Side-chain swaps in a minibinder against TfoX

The target was the competence protein TfoX from an Acidobacteriota bacterium, possibly just one domain of it.

Target sequence: MASNEKLESLPNVGRVIAAKLRKIGIGSVSQFRERDPYEVFEQMRAEVDPDLCRCALASIVGAHYGVKWHKITAESAREYERRHPGFVWGKC

The starting design was a helical minibinder of 92 residues: PSARERAARRSRRYLASFDLEAAAERLLRASDGELERIVRERARAMRAHGLTLSKALTLFGQVFRLVREVSPEKMRALSEVIRRVMPGYESQ

In silico complex, binder last:
């Protein structure tokens, strides 16, 4: 019962993002929730898709907190930049 | 200064004086049953000091990073709590 919930049940997470999460070993909501969403995004960029942009980050962070990604795009991008000095966002 | 600028100053002062380690320590010492109450108290305080949803999430994320370093198990419980609390942040 626990851990049967599919990734696509998370807010902001559709089939494309879910497939990328699975590629880094995150296959369940339980596995997703125990991770730091900024570290998850960093790993997704490093291992799956280096072109993921700030909207994808906001989707992952919002999924973690149960909020829509549109509400948090600017601040989540700013926090990622604080954690990664010198990082520059590509185009969305 | 405008009312908007004064509110932004209040928010920045709250953030600048926020004791991340004390906040993390309180969560680590609390029982899992107390976590929701503590998080709701903190969210109310953040809202009262003018923090937007996105700034509140950033501050919680900084606290949670410290909690995760000590107790991944506690962080899993907090993830469930924060997901229940934060969707209602703006309507408190």
């Amino acid at each position: 019962m626990a851990s049967n919930e599919k990734l696509e049940s998370l807010p902001n997470v559709g089939r494309v993002i879910a497939a990328k999460l699975r590629k880094i070993g995150i296959g369940s909501v339980s596995q997703f929730r125990e991770r730091d969403p900024y570290e998850v995004f960093e790993q997704m960029r490093a291992e799956v898709d280096p072109d993921l942009c700030r909207c994808a980050l906001a989707s992952i962070v919002g999924a973690h907190y149960g909020v829509k990604w549109h509400k948090i795009t600017a601040e989540s991008a700013r926090e990622y930049e604080r954690r990664h000095p010198g990082f520059v966002w590509g185009k969305c | 200064p405008s009312a908007r600028e004064r509110a932004a100053r209040r928010s920045r002062r709250y953030l600048a004086s926020f004791d991340l380690e004390a906040a993390a320590e309180r969560l680590l010492r609390a029982s899992d049953g107390e976590l929701e109450r503590i998080v709701r108290e903190r969210a109310r305080a953040m809202r009262a000091h003018g923090l937007t949803l996105s700034k509140a999430l950033t501050l919680f994320g900084q606290v949670f990073r410290l909690v995760r370093e000590v107790s991944p198990e506690k962080m899993r419980a907090l993830s469930e709590v924060i997901r229940r609390v934060m969707p209602g942040y703006e309507s408190q």

The site on the target was mostly helical, with loop residues at Arg35, Asp36, Gly66 and Val67, and it mixed charged, aromatic and aliphatic side chains. Nothing here was measured: every structure and every effect on binding was predicted.

Each mutant carried one swap in the binder and was compared with the template, meaning the best design up to that point. The starting design, which could not be placed on the target with confidence, was the first template.

Mutant 1. Glu73Arg reversed a charge in binder helix 5, where the glutamate had no reliable contacts to assign. Predicted affinity decreased, and the swap was dropped. The mutant's placement was also uncertain, so contacts offered no explanation.

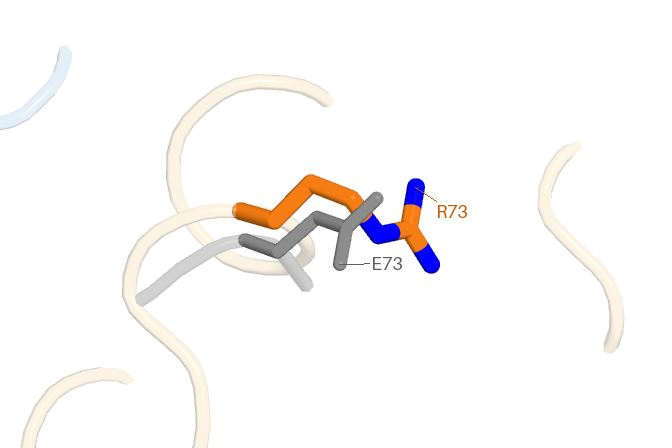
Glu73Arg, with no target residue near enough to draw; in the close-ups the old side chain is gray, the new one orange and target residues blue. Here and below, any dashes link polar atoms that lie close in one sampled model; the text follows the consensus of the predictions, so the two can differ.

Mutant 2. Arg68Glu made the opposite charge reversal in helix 4, at a residue whose partners were likewise unknown. The mutant was a poorer predicted binder and was set aside. It still lacked a dependable pose, leaving the cause open.

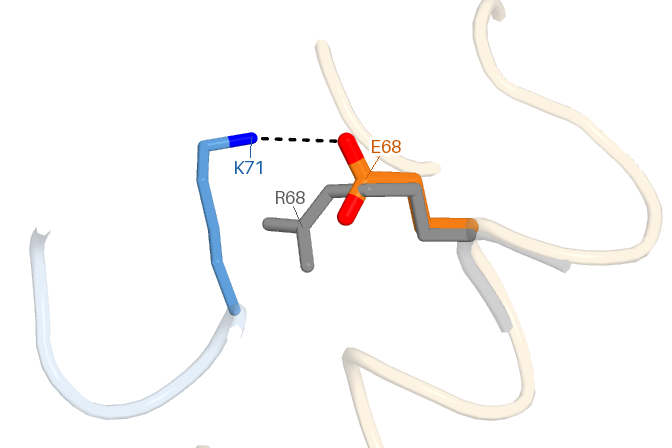
Arg68Glu near target Lys71, with the old binder laid onto the new pose.

Mutant 3. Ser79Pro replaced a helix 5 serine with no established contacts. Predicted binding was reduced, so serine stayed. Proline lacks a backbone NH and may have disturbed the helix, but the complex was too uncertain to tell.

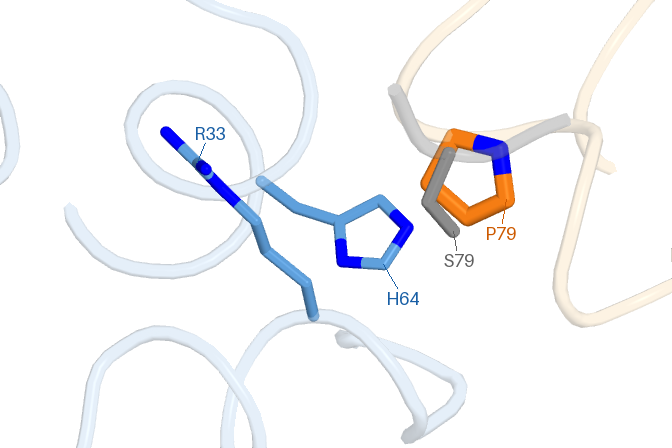
Ser79Pro with target Arg33 and His64.

Mutant 4. Arg83Lys kept a positive charge in helix 5, where the arginine's contacts were undefined. This mutant was predicted to bind worse and was discarded. No trustworthy pose emerged to show why.

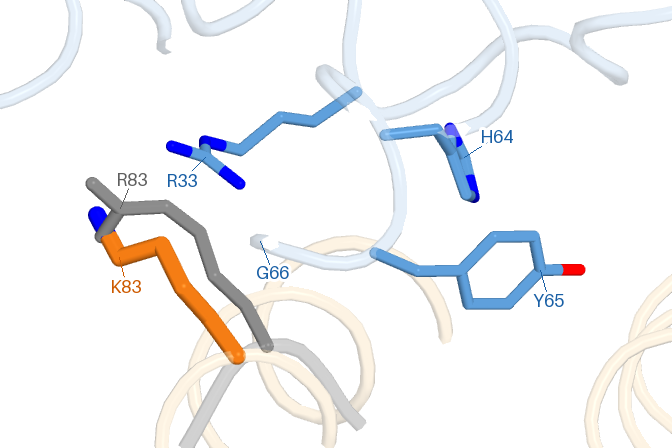
Arg83Lys with target Arg33, His64, Tyr65 and Gly66.

Mutant 5. Gln62Arg put a positive charge in place of a neutral helix 4 residue with no known partner. Predicted affinity increased greatly, and the mutant became the template. The binder now had a confident pose, with Arg62 forming a salt bridge to target Glu79 and lying against target Arg82. The bridge probably helped fix the binder in place, outweighing the like charge nearby.

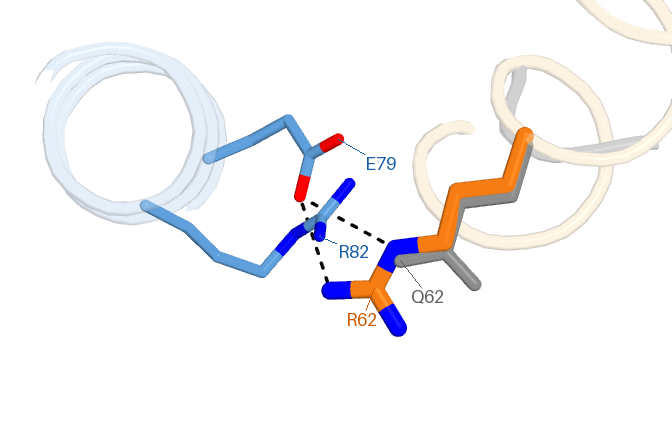
Gln62Arg with target Glu79 and Arg82.

Mutant 6. Arg68Tyr replaced an arginine that, in this pose, hydrogen-bonded to the backbone of target Glu34, lay against Arg35 and Asp36, and formed a salt bridge with Asp36. Predicted binding was essentially unchanged, and the template stood. The tyrosine rested on target Glu34 and Arg35, while binder Leu57 gained contact with target Val67. Added packing may have offset the lost polar bonds.

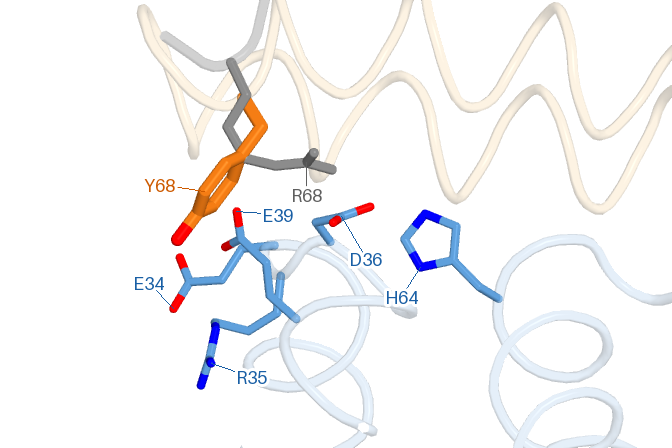
Arg68Tyr with target Glu34, Arg35, Asp36, Glu39 and His64.

Mutant 7. Leu57Val shortened a helix 4 side chain that touched target Tyr65 and Ile72. The result was a far better predicted binder, and it became the template. Valine kept only the Tyr65 contact, but binder Arg62 now packed against target Glu79, and binder Met86 against Tyr65. A more compact hydrophobic group seemingly let the surrounding surfaces fit together better.

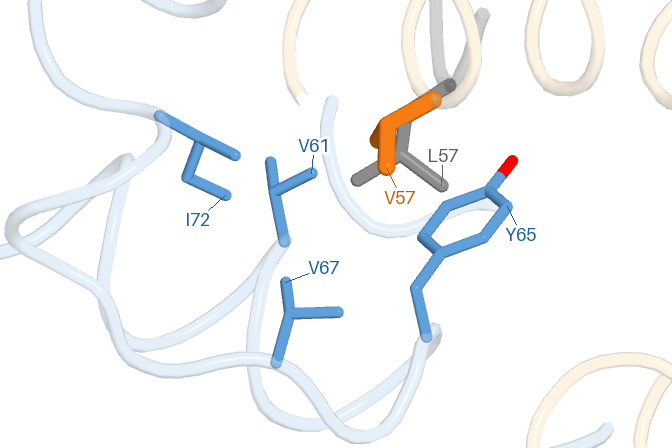
Leu57Val with target Val61, Tyr65, Val67 and Ile72.

Mutant 8. Phe60Met exchanged a helix 4 ring that only grazed target Tyr65 for a flexible chain. Predicted affinity decreased, so phenylalanine was retained. Methionine brushed Tyr65 just as lightly, and the contacts did not explain the loss. The ring may have supported the binder's own fold.

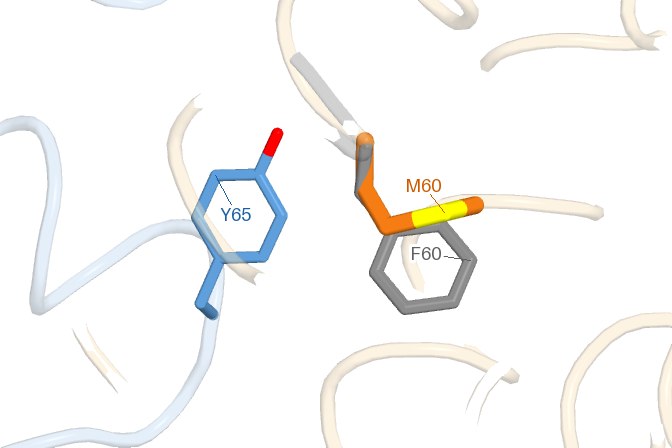
Phe60Met with target Tyr65.

Mutant 9. Lys55Thr removed a helix 4 lysine that lay along target Glu75 and formed a salt bridge with it, close to the like-charged target Arg78. The mutant was predicted to bind worse and was not kept. Threonine made only a hydrogen bond to Glu75, apparently a poor substitute for the lysine's charge and reach.

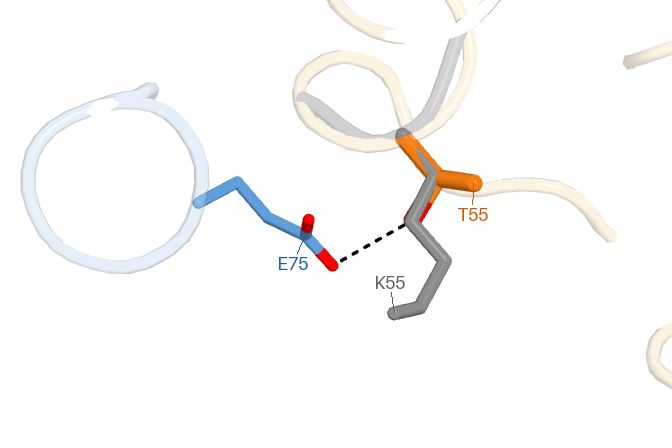
Lys55Thr with target Glu75.

Mutant 10. Ser79Arg enlarged a serine that sat against target Arg33 and hydrogen-bonded to its backbone. Predicted binding was sharply reduced, and the swap was rejected. Arginine still touched Arg33 and gained a salt bridge to target Glu34, but the backbone bond was gone. A small hydroxyl group probably suited this close approach better than a long, charged chain.

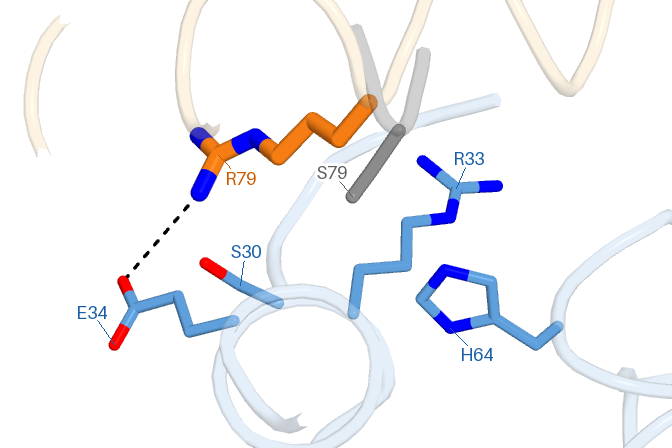
Ser79Arg with target Ser30, Arg33, Glu34 and His64.

Mutant 11. Ser54Gly removed a helix 4 side chain that rested on target Ile72 and Glu75. Predicted affinity increased, making this the new template. Glycine only skimmed target Lys71, Ile72 and Glu75, while neighboring binder Leu53 gained contact with Ile72. The freed space likely let two hydrophobic side chains meet, repaying glycine's usual cost in a helix.

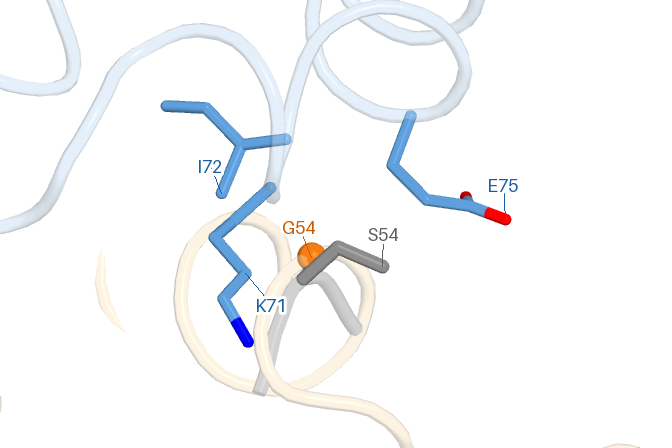
Ser54Gly with target Lys71, Ile72 and Glu75.

Mutant 12. Ser79Arg was tried on the Gly54 template, where the serine still touched target Arg33 and bonded to its backbone. The mutant was a much poorer predicted binder, so serine remained. Arginine lay against target Arg33 and Glu34, this time without a salt bridge. Elsewhere, binder Glu90 gained packing with target Lys71, and binder Lys55 was no longer near target Arg78. The backbone bond was lost on both templates, which pointed to it as a likely cause.

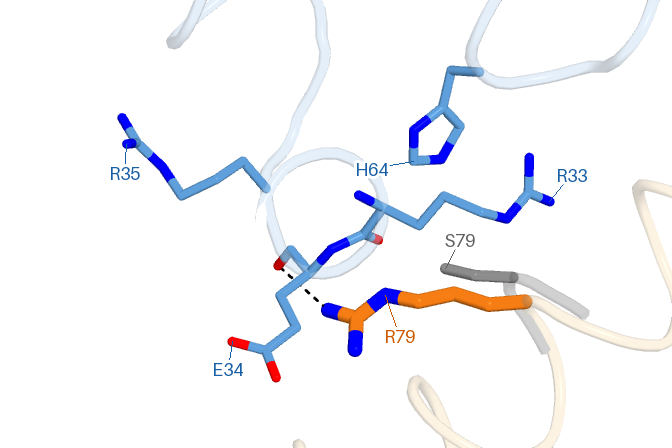
Ser79Arg with target Arg33, Glu34, Arg35 and His64.

Mutant 13. Phe64His made a helix 4 ring more polar where it leaned on target Tyr65. Predicted affinity stayed about level, and the template was kept. The histidine touched target His64 and Tyr65 and hydrogen-bonded to Tyr65. Binder Arg83 also reached both residues, and binder Arg68 bonded to the backbone of target Arg35. However, binder Leu53 lost target Ile72, and the backbone of binder Gly61 lost its hydrogen bond to Tyr65. Gains and losses seemed to cancel.

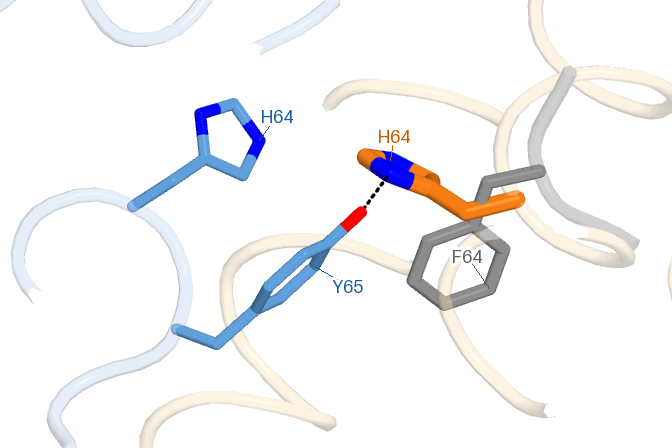
Phe64His with target His64 and Tyr65.

Mutant 14. Arg62Trp put a bulky, neutral ring in place of the arginine that lay against target Glu79 and Arg82 and paired with Glu79. Predicted affinity decreased steeply, and the swap was discarded. The binder could no longer be placed with confidence. Neither glutamine nor tryptophan had yielded a settled pose, suggesting that the charge pair anchored the interface.

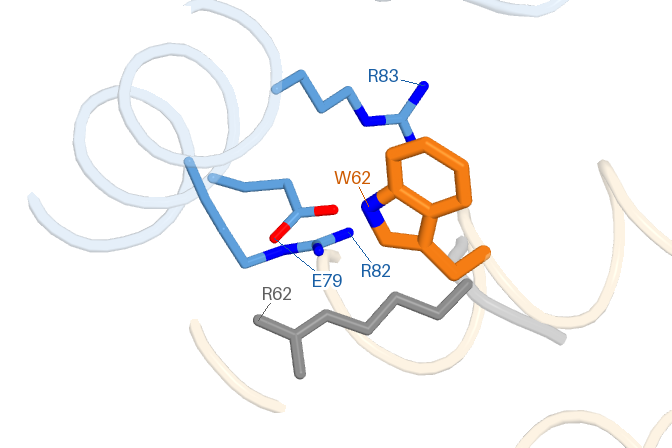
Arg62Trp laid onto the earlier design's pose, with target Glu79, Arg82 and Arg83.

Mutant 15. Pro72Arg changed a helix 5 residue that made no consistent contact with the target. Predicted binding hardly changed, so proline was retained. Arginine formed a salt bridge with target Glu34. An exposed pair at the rim may have gained little over contact with water.

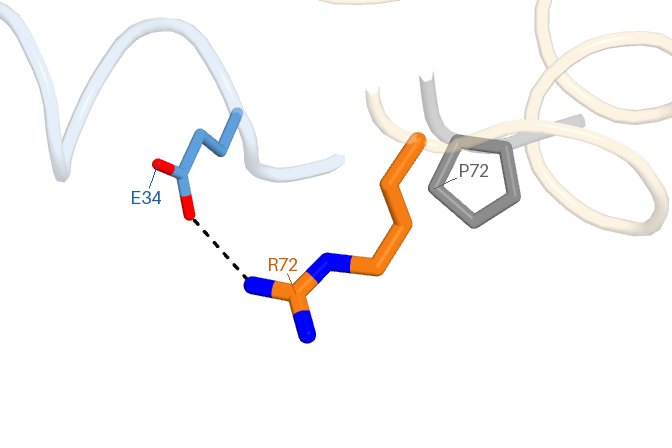
Pro72Arg with target Glu34.

Mutant 16. Val57Ala trimmed the valine resting on target Tyr65 to a methyl group. The mutant was predicted to bind far worse and was dropped. No reliable pose remained, perhaps because alanine was too small to fill the space beside Tyr65.

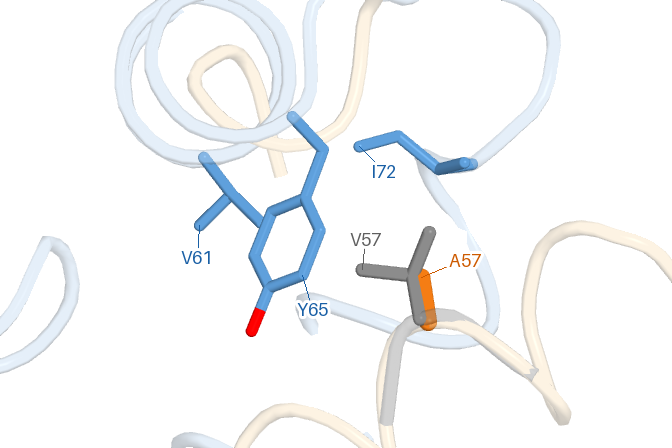
Val57Ala laid onto the earlier design's pose, with target Val61, Tyr65 and Ile72.

Mutant 17. Val57Phe put an aromatic ring at the same contact with target Tyr65. Predicted binding was greatly reduced, and valine stayed. Phenylalanine touched target Val61, Tyr65, Ile72, Glu75 and Ser76, and its backbone hydrogen-bonded to Tyr65, but binder Arg62 lost its packing against target Glu79. Despite its wider contact, the ring probably pushed the helix out of its best position.

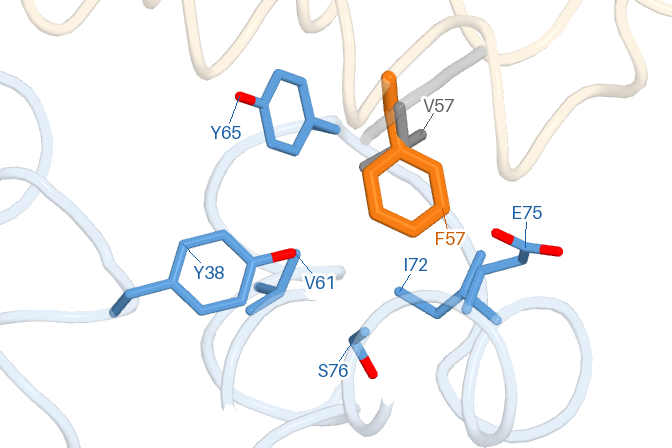
Val57Phe with target Tyr38, Val61, Tyr65, Ile72, Glu75 and Ser76.

The best design overall was mutant 11, carrying Ser54Gly, Leu57Val and Gln62Arg. It had a confidently modelled interface and was a far better predicted binder than the start.

Final sequence: PSARERAARRSRRYLASFDLEAAAERLLRASDGELERIVRERARAMRAHGLTLGKAVTLFGRVFRLVREVSPEKMRALSEVIRRVMPGYESQ

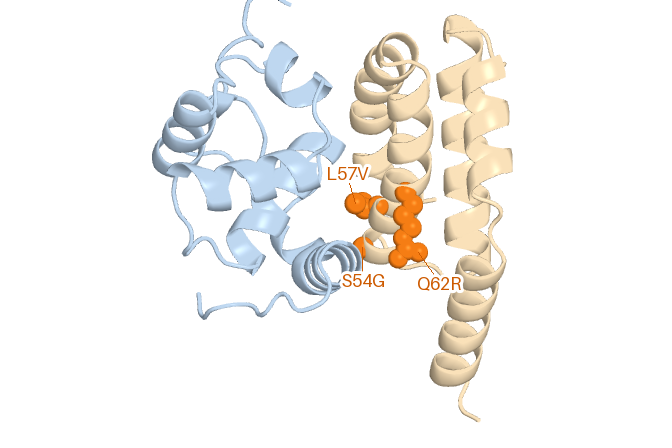
The final complex, with the target pale blue, the binder pale orange and the side chains that differ from the start as orange spheres.

The predictions favored a binder that surrounded target Tyr65, using Val57, Phe64, Ile82, Met86 and the backbone of Gly61. Position 57 needed a compact hydrophobic side chain, with valine preferred to leucine, alanine and phenylalanine. Glycine at 54 appeared to make room for binder Leu53 against target Ile72, and phenylalanine was preferred to methionine at 60.

On the charged part of the site, the predictions favored binder Arg62 facing target Glu79 and binder Lys55 facing target Glu75, along with the small Ser79 bonded to the backbone of target Arg33. Binder Glu80 and Glu90 also paired with target Arg33 and Lys71, though neither was varied. There was more freedom at binder positions 64, 68 and 72, which tolerated histidine, tyrosine and arginine respectively. The changes to avoid were a neutral residue at 55 or 62, too much or too little bulk at 57, and arginine or proline at 79.